# A minibinder against a Mumia polyketide cyclase

The target was a polyketide cyclase from Mumia, possibly a single domain of the protein. Its site combined a largely hydrophobic, helical stretch with a neighbouring strand and loop, bordered by lysines and an arginine. All structures and effects on binding here were computed predictions, and none was measured.

Target sequence: MVAVSRTFTVDTPLPIVFAYLSDFTTTEQWDPGTVETTRLSGDGGVGTRYRNVSKFLGKSVELTYETTRLEPQAVFEVTGRNDSVTTQDHMVFAAVGEGTQVSYTADFAFHGVVGKIPDAVLRIPLERLAEKTVRTMRGTLDAL

Starting binder, 77 residues: SSPAARDLRRAMREYLDLYRELQPDEADALADFFRFFEGGDGDGDFDEDDLDFDDDDKAELARVLRAATRRLRRAAQ

Modelled complex:
């Protein structure tokens, strides 16, 4: 299991940031690896499911995500899965002045052949991906 | 290619060669995932330059891979 975590601030107010990020289809705008994210079922609350097509380590992958926690303006959490990987994306939100602090943790449990790669090796590209994703998220959120 | 890039490729080859001796059926699939470390040049339909490692990243990855190779070799004893 590999976990990467980032905490950052944006100038956009908390209600706007939360409403945007808790709609997981917006990964098409803020996640550099995402090609497509569509809602399969649900109304945005816990149990809402999404189909995600993304690029990971140079490969096209498809995952099914489910919203596992939603606490308004405080927590948004989804778990993604396919045959090769299980992910959890956990976001915590807090007001900072008129803006928002976002603490984002992504956990990855790799199965099959990728699971044979040592975690220390996998951490390096995942930390760089996290840095790129945060830069894109901040830009997207501040343009709202 | 840079000296760091060549060193990383060498470290990846060393790990994959040992892995192939131990798990031959999985080695080609693992080699495909390692292609990402060479500057994002993958086999997919997507843009391969989304994530670019600098020379410091490549050197660190080579060091970690060599440590992993040593651990794998010891575990195979």

At the start, binder helix 2 laid L30, F33, F34, F36 and F37 across target L57, V114, I117, V121 and P125. Helix 3 covered target P118, A120, V121 and I124, while helix 1 reached K116 and P118. From the binder's loop, L51 and F53 met the area around target R128. Binder D32 and D57 formed salt bridges with target K59 and R128, respectively. Each trial was made on, and compared with, the best design so far, called the working design.

## Helix 3 and the loop

Trial 1 made E60R, and predicted target engagement was comparable to the working design's. In helix 3, E60 had only grazed target I124. The arginine lay against I124 but brought its positive charge near target R128, and binder Y19 lost contact with K116. These effects may have cancelled, and the change was not kept.

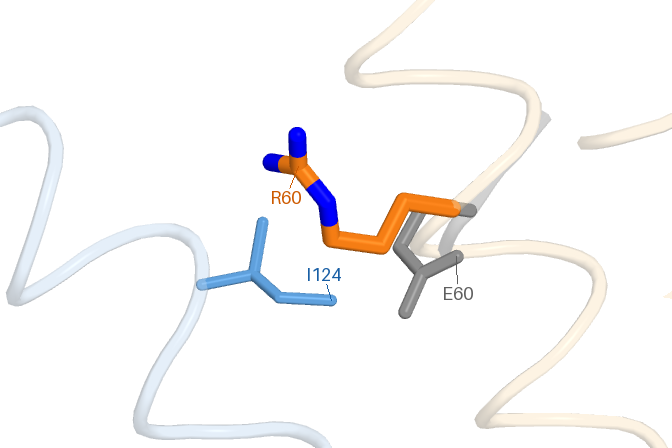
E60R beside target I124, with the old side chain in gray, the new one in orange and target residues in blue. Only one of the repeated predictions is pictured each time, with dashes for its possible hydrogen bonds; the text counts only contacts that most of the models share.

In trial 2, the F46L+D47N+L51H variant's predicted affinity stayed about level. Loop position 46 had no stable contact with either side chain, and N47 rested on target K55, which D47 had only brushed. H51 gave up the leucine's contacts with target R128 and L129, while binder E26 gained one with K116. Either those leucine contacts were dispensable here or the gains made up for them. The working design stood.

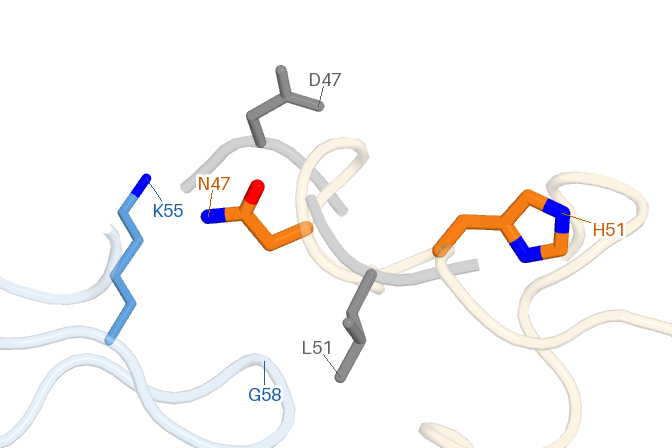
L51H and D47N with target K55 and G58, the old binder laid onto the new pose.

## Helix 2 and the V113–I117 patch

In trial 3, the predicted effect of A29E on binding was favorable. Both alanine and glutamate touched target V113 from helix 2, so no new partner explained the gain. The longer side chain may have covered more of the valine while leaving its polar tip in water. A29E entered the working design.

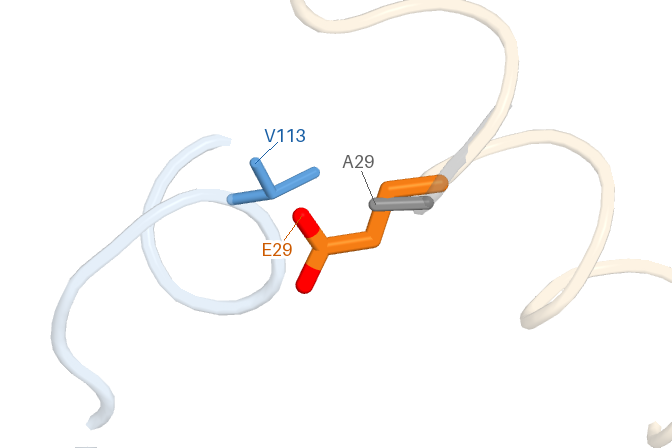
A29E next to target V113.

Trial 4 made L30F, and the modelled complex was much looser. The phenylalanine met target V113 and I117, as the leucine had. Farther away, binder F37 lost V121 and L51 lost R128, although F53 gained I124. The bulkier ring may have fitted poorly and disturbed the seating of the rest of the interface. Leucine stayed.

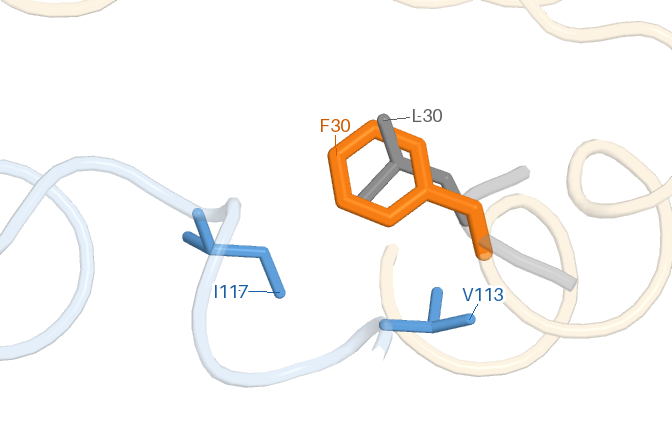
L30F with target V113 and I117.

In trial 5, L30F+F53M+V64P was predicted to strongly disfavor complex formation. The binder could not be placed reliably, so its new contacts were unknown. Previously, L30 had met target V113 and I117, F53 had met P125 and R128, and V64 had covered A120, V121 and I124. Proline lacks a backbone amide hydrogen and could have disrupted helix 3, but L30F had already fared badly alone, so the proline's share was unclear. The set was dropped.

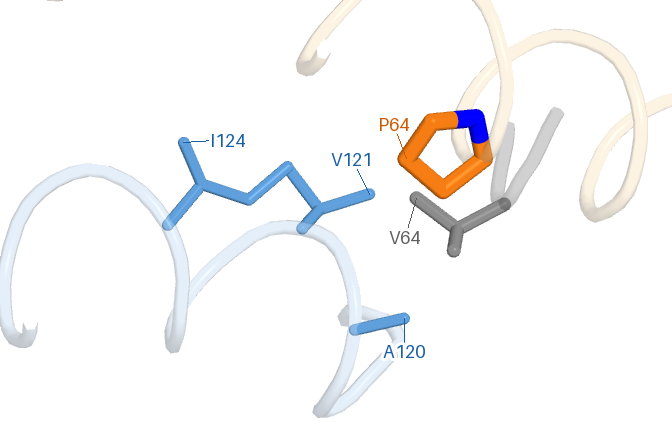
V64P with target A120, V121 and I124.

When trial 6 made F34R, predicted binding went down sharply. F34 had rested against target I117, whereas the arginine found no lasting partner and the binder shifted. Binder L30 lost I117, and both F33 and F36 lost L57. A new hydrogen bond from Y15 to the K116 backbone and a contact between F36 and K59 did not compensate. The ring probably helped seat helix 2 on a surface ill suited to charge, and it was retained.

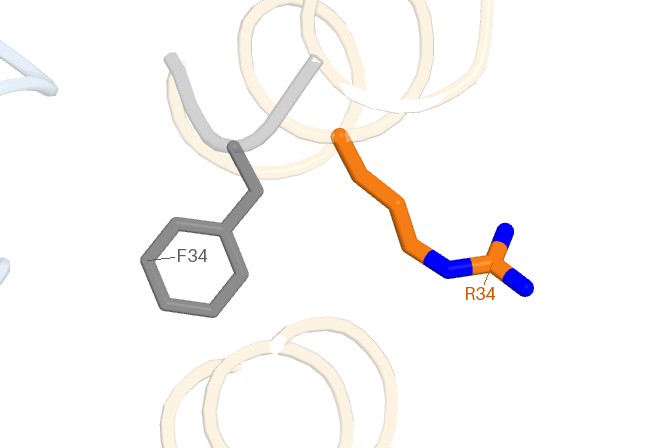
F34R, the old binder laid onto the new pose, with no target residue near enough to draw.

## Around I124 and R128

Trial 7 combined Y15F+L51F+L61E, and predicted engagement was greatly reduced. No dependable binding arrangement emerged. Y15 had lightly touched target K116 and P118, L51 had met R128 and L129, and L61 had lain against V121 and I124. A carboxylate facing those last two hydrophobic residues was a plausible cause, though the trial did not separate the changes. None was kept.

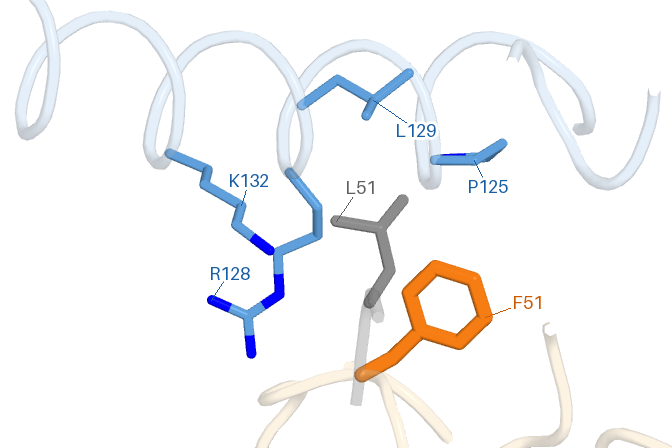
L51F with target P125, R128, L129 and K132, the variant laid onto the earlier design's pose.

In trial 8, the E60F variant's predicted affinity sank below the working design's. Glutamate and phenylalanine both contacted target I124, and elsewhere Y15 gained a hydrogen bond to the K116 backbone and F33 reached K59. The contacts did not explain the decline. Since arginine had been tolerated, this position may suit a flexible side chain with a polar end better than a ring. E60 remained.

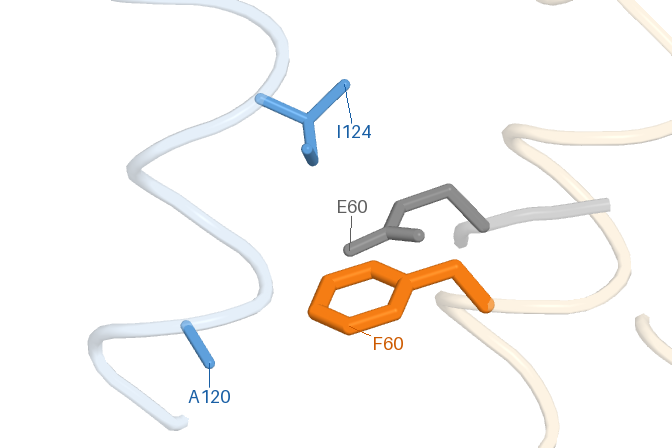
E60F beside target A120 and I124.

## Helix 2 and the loop, from V113 to K55

In trial 9, the computed effect of E29Q on binding was neutral. Glutamine kept the glutamate's contact with target V113. This suggested that the earlier gain over alanine came from a longer, polar side chain and did not require a negative charge. The working design kept E29.

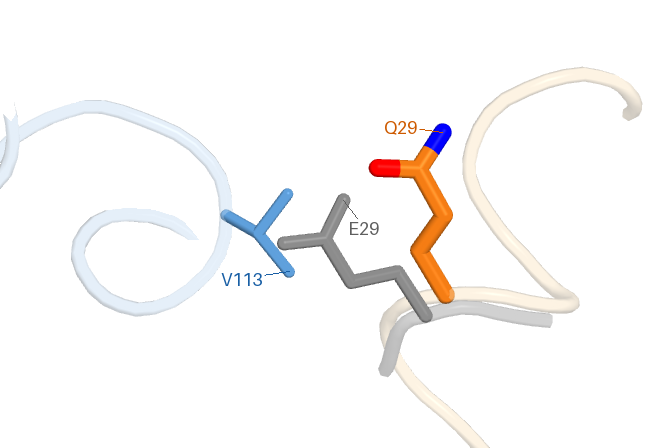
E29Q next to target V113.

Trial 10 made R9K+F33R+F53M, and the predicted complex was far looser. Position 9 in helix 1 had no persistent target contact before or after. F33 had nestled among target L57, V114, I117 and L122, but arginine retained only V114. M53 kept R128 and lost P125, while binder L51 lost R128 and E60 lost I124. Removing both rings probably stripped away useful hydrophobic packing, though their separate costs could not be read here. The set was discarded.

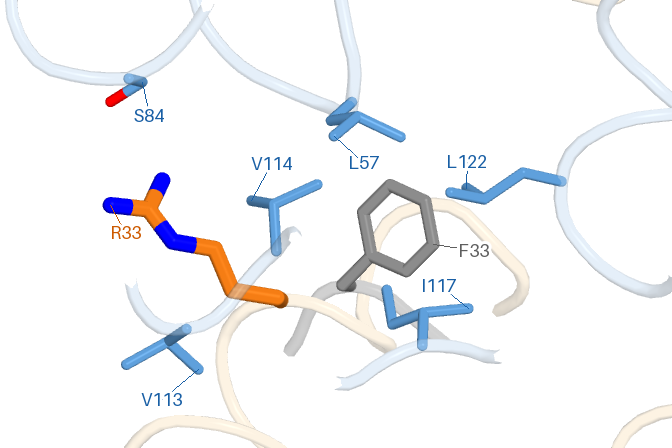
F33R among target L57, S84, V113, V114, I117 and L122.

In trial 11, E26R was expected to disfavor complex formation heavily. In the working design, E26 touched target V113 and formed a salt bridge with K116. Arginine kept the valine contact but lost the bridge, and binder F37 and L51 lost P125 and R128, respectively. Replacing an acid with a positive charge in reach of a lysine likely turned attraction into repulsion. E26 was retained.

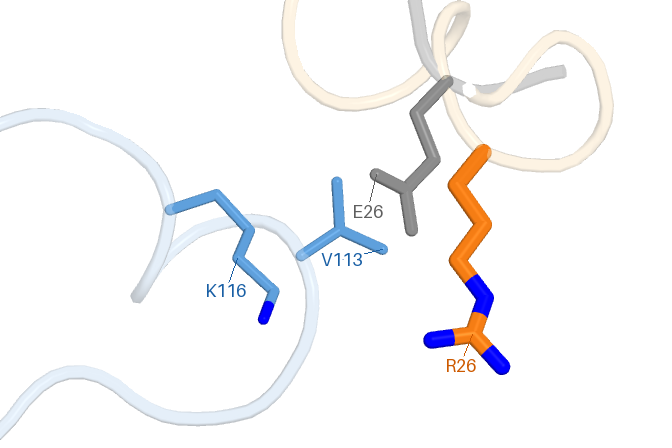
E26R with target V113 and K116.

With D45S in trial 12, predicted binding stayed put. Loop residue D45 had touched target K55 and made a backbone hydrogen bond with it, and serine held neither contact. Binder D47 formed a salt bridge with K55 instead, so the acidic loop seemed able to serve this lysine in more than one way. The change was not carried forward.

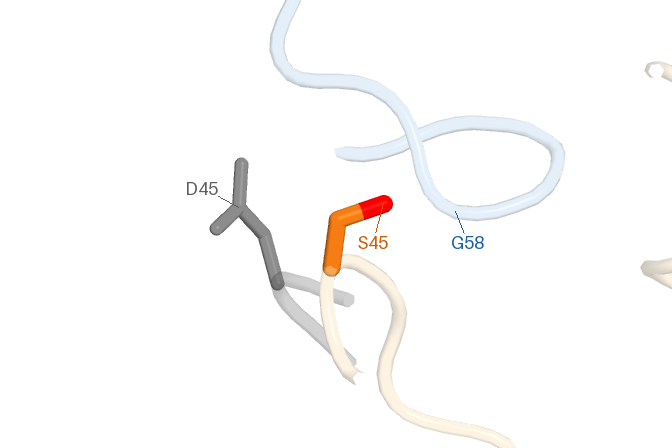
D45S near target G58, the old binder laid onto the new pose.

## Aromatic positions across the interface

Trial 13 combined F33W+F36Y+L51F, and predicted engagement improved. W33 kept target L57, V114 and I117, gave up L122, and added F56 and K59. Y36 kept L57 and traded G58 for P125, while F51 met R128 and L129 as leucine had. Binder Y15 gained a hydrogen bond to the K116 backbone and L30 gained contact with K116, although F53 lost R128. The larger side chains may have bridged the target's strand and helical surface more fully, but none could be credited alone. All three joined the working design.

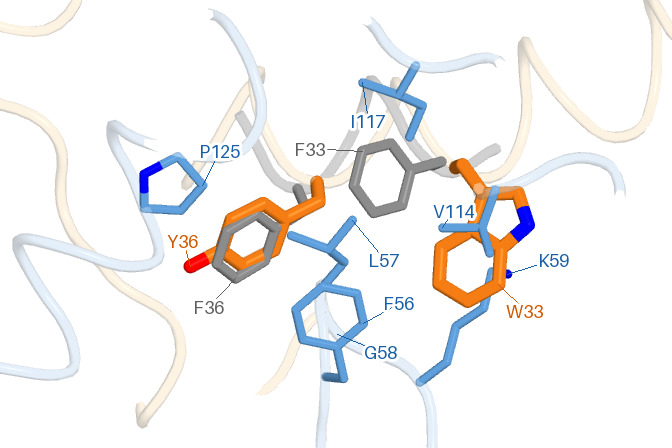
F33W and F36Y with target F56, L57, G58, K59, V114, I117 and P125.

In trial 14, the Y19F variant's predicted affinity rose. Both rings lay against target K116 from helix 1, so the contacts offered no clear explanation. The ring could still meet the lysine's hydrocarbon stem, and shedding the hydroxyl may have avoided partly burying a polar group. Y19F was carried forward.

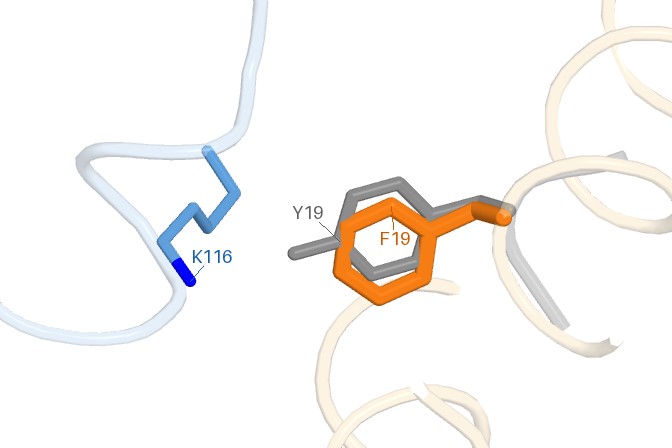
Y19F beside target K116.

In trial 15, the predicted effect of L30R+Y36D+D50A was severely detrimental. The model gave no trustworthy placement for the binder. L30 had contacted target V113 and K116, Y36 had covered L57, G58 and P125, and loop residue D50 had only skimmed G58. Putting charges at two packing positions, one beside a target lysine, probably contributed, but the individual effects were unresolved. The working design was unchanged.

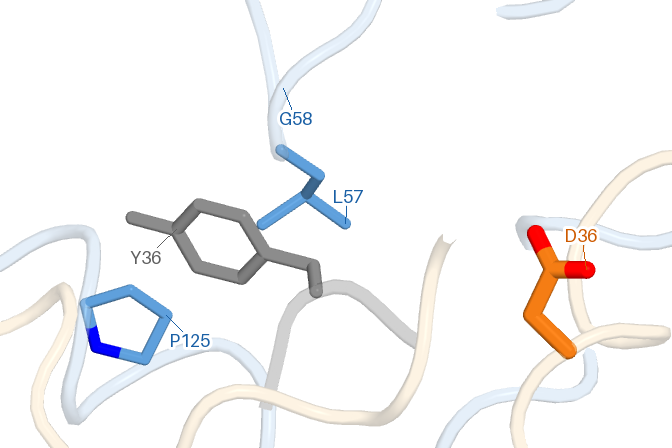
Y36D with target L57, G58 and P125, the variant laid onto the earlier design's pose.

Trial 16 made F53M alone, and the modelled complex was much looser. F53 had pressed against target I124 and P125, whereas methionine only brushed I124 and R128. Binder D57 gained contact with R128, but D47 lost its salt bridge with K55. The flat, rigid ring probably anchored the loop in a way the flexible methionine could not. This change may also have contributed in trials 5 and 10, and it was not kept.

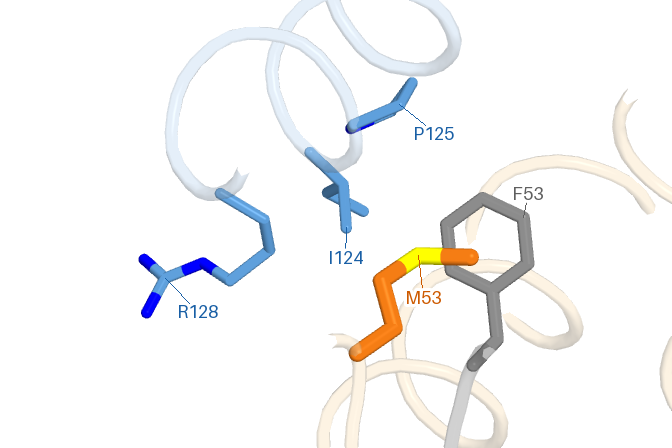
F53M with target I124, P125 and R128.

## The whole interface

The best design came from trial 14 and carried Y19F+A29E+F33W+F36Y+L51F. It was predicted to bind far better than the starting binder, with a confidently modelled interface.

Final binder: SSPAARDLRRAMREYLDLFRELQPDEADELADWFRYFEGGDGDGDFDEDDFDFDDDDKAELARVLRAATRRLRRAAQ

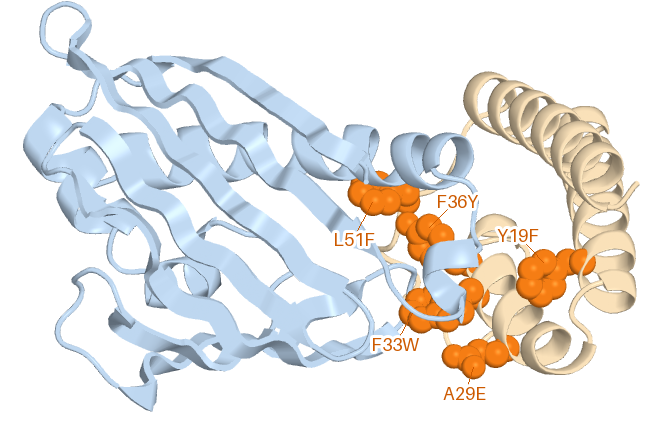
The final complex, with the target in pale blue, the binder in pale orange and side chains that differ from the start as orange spheres.

## What this target wants from a binder

The predictions favored a hydrophobic, ring-rich face over target L57 and the stretch from V113 to P125. The clearest single-change evidence supported binder L30 at V113, F34 at I117, F53 at I124 and P125, and F19 at K116. W33, Y36 and F51 were favored as a group. F37, L61, V64, L65 and A68 completed the modelled hydrophobic surface, though none was tested alone.

At the rim, the predictions favored an acid at binder position 26 facing target K116, and glutamate or glutamine at 29 beside V113. Binder D32, D47 and D57 paired with target K59, K55 and R128, respectively, but their individual value was not established. Loop positions 45 to 47 appeared tolerant, and position 60 accepted either charge.

The predictions argued against arginine at 26 or 34, methionine at 53, and phenylalanine at 30 or 60, so extra bulk suited only some sites. Charges at packing positions 30, 33, 36 and 61, and proline at 64, also looked risky, although each was tried only alongside other changes.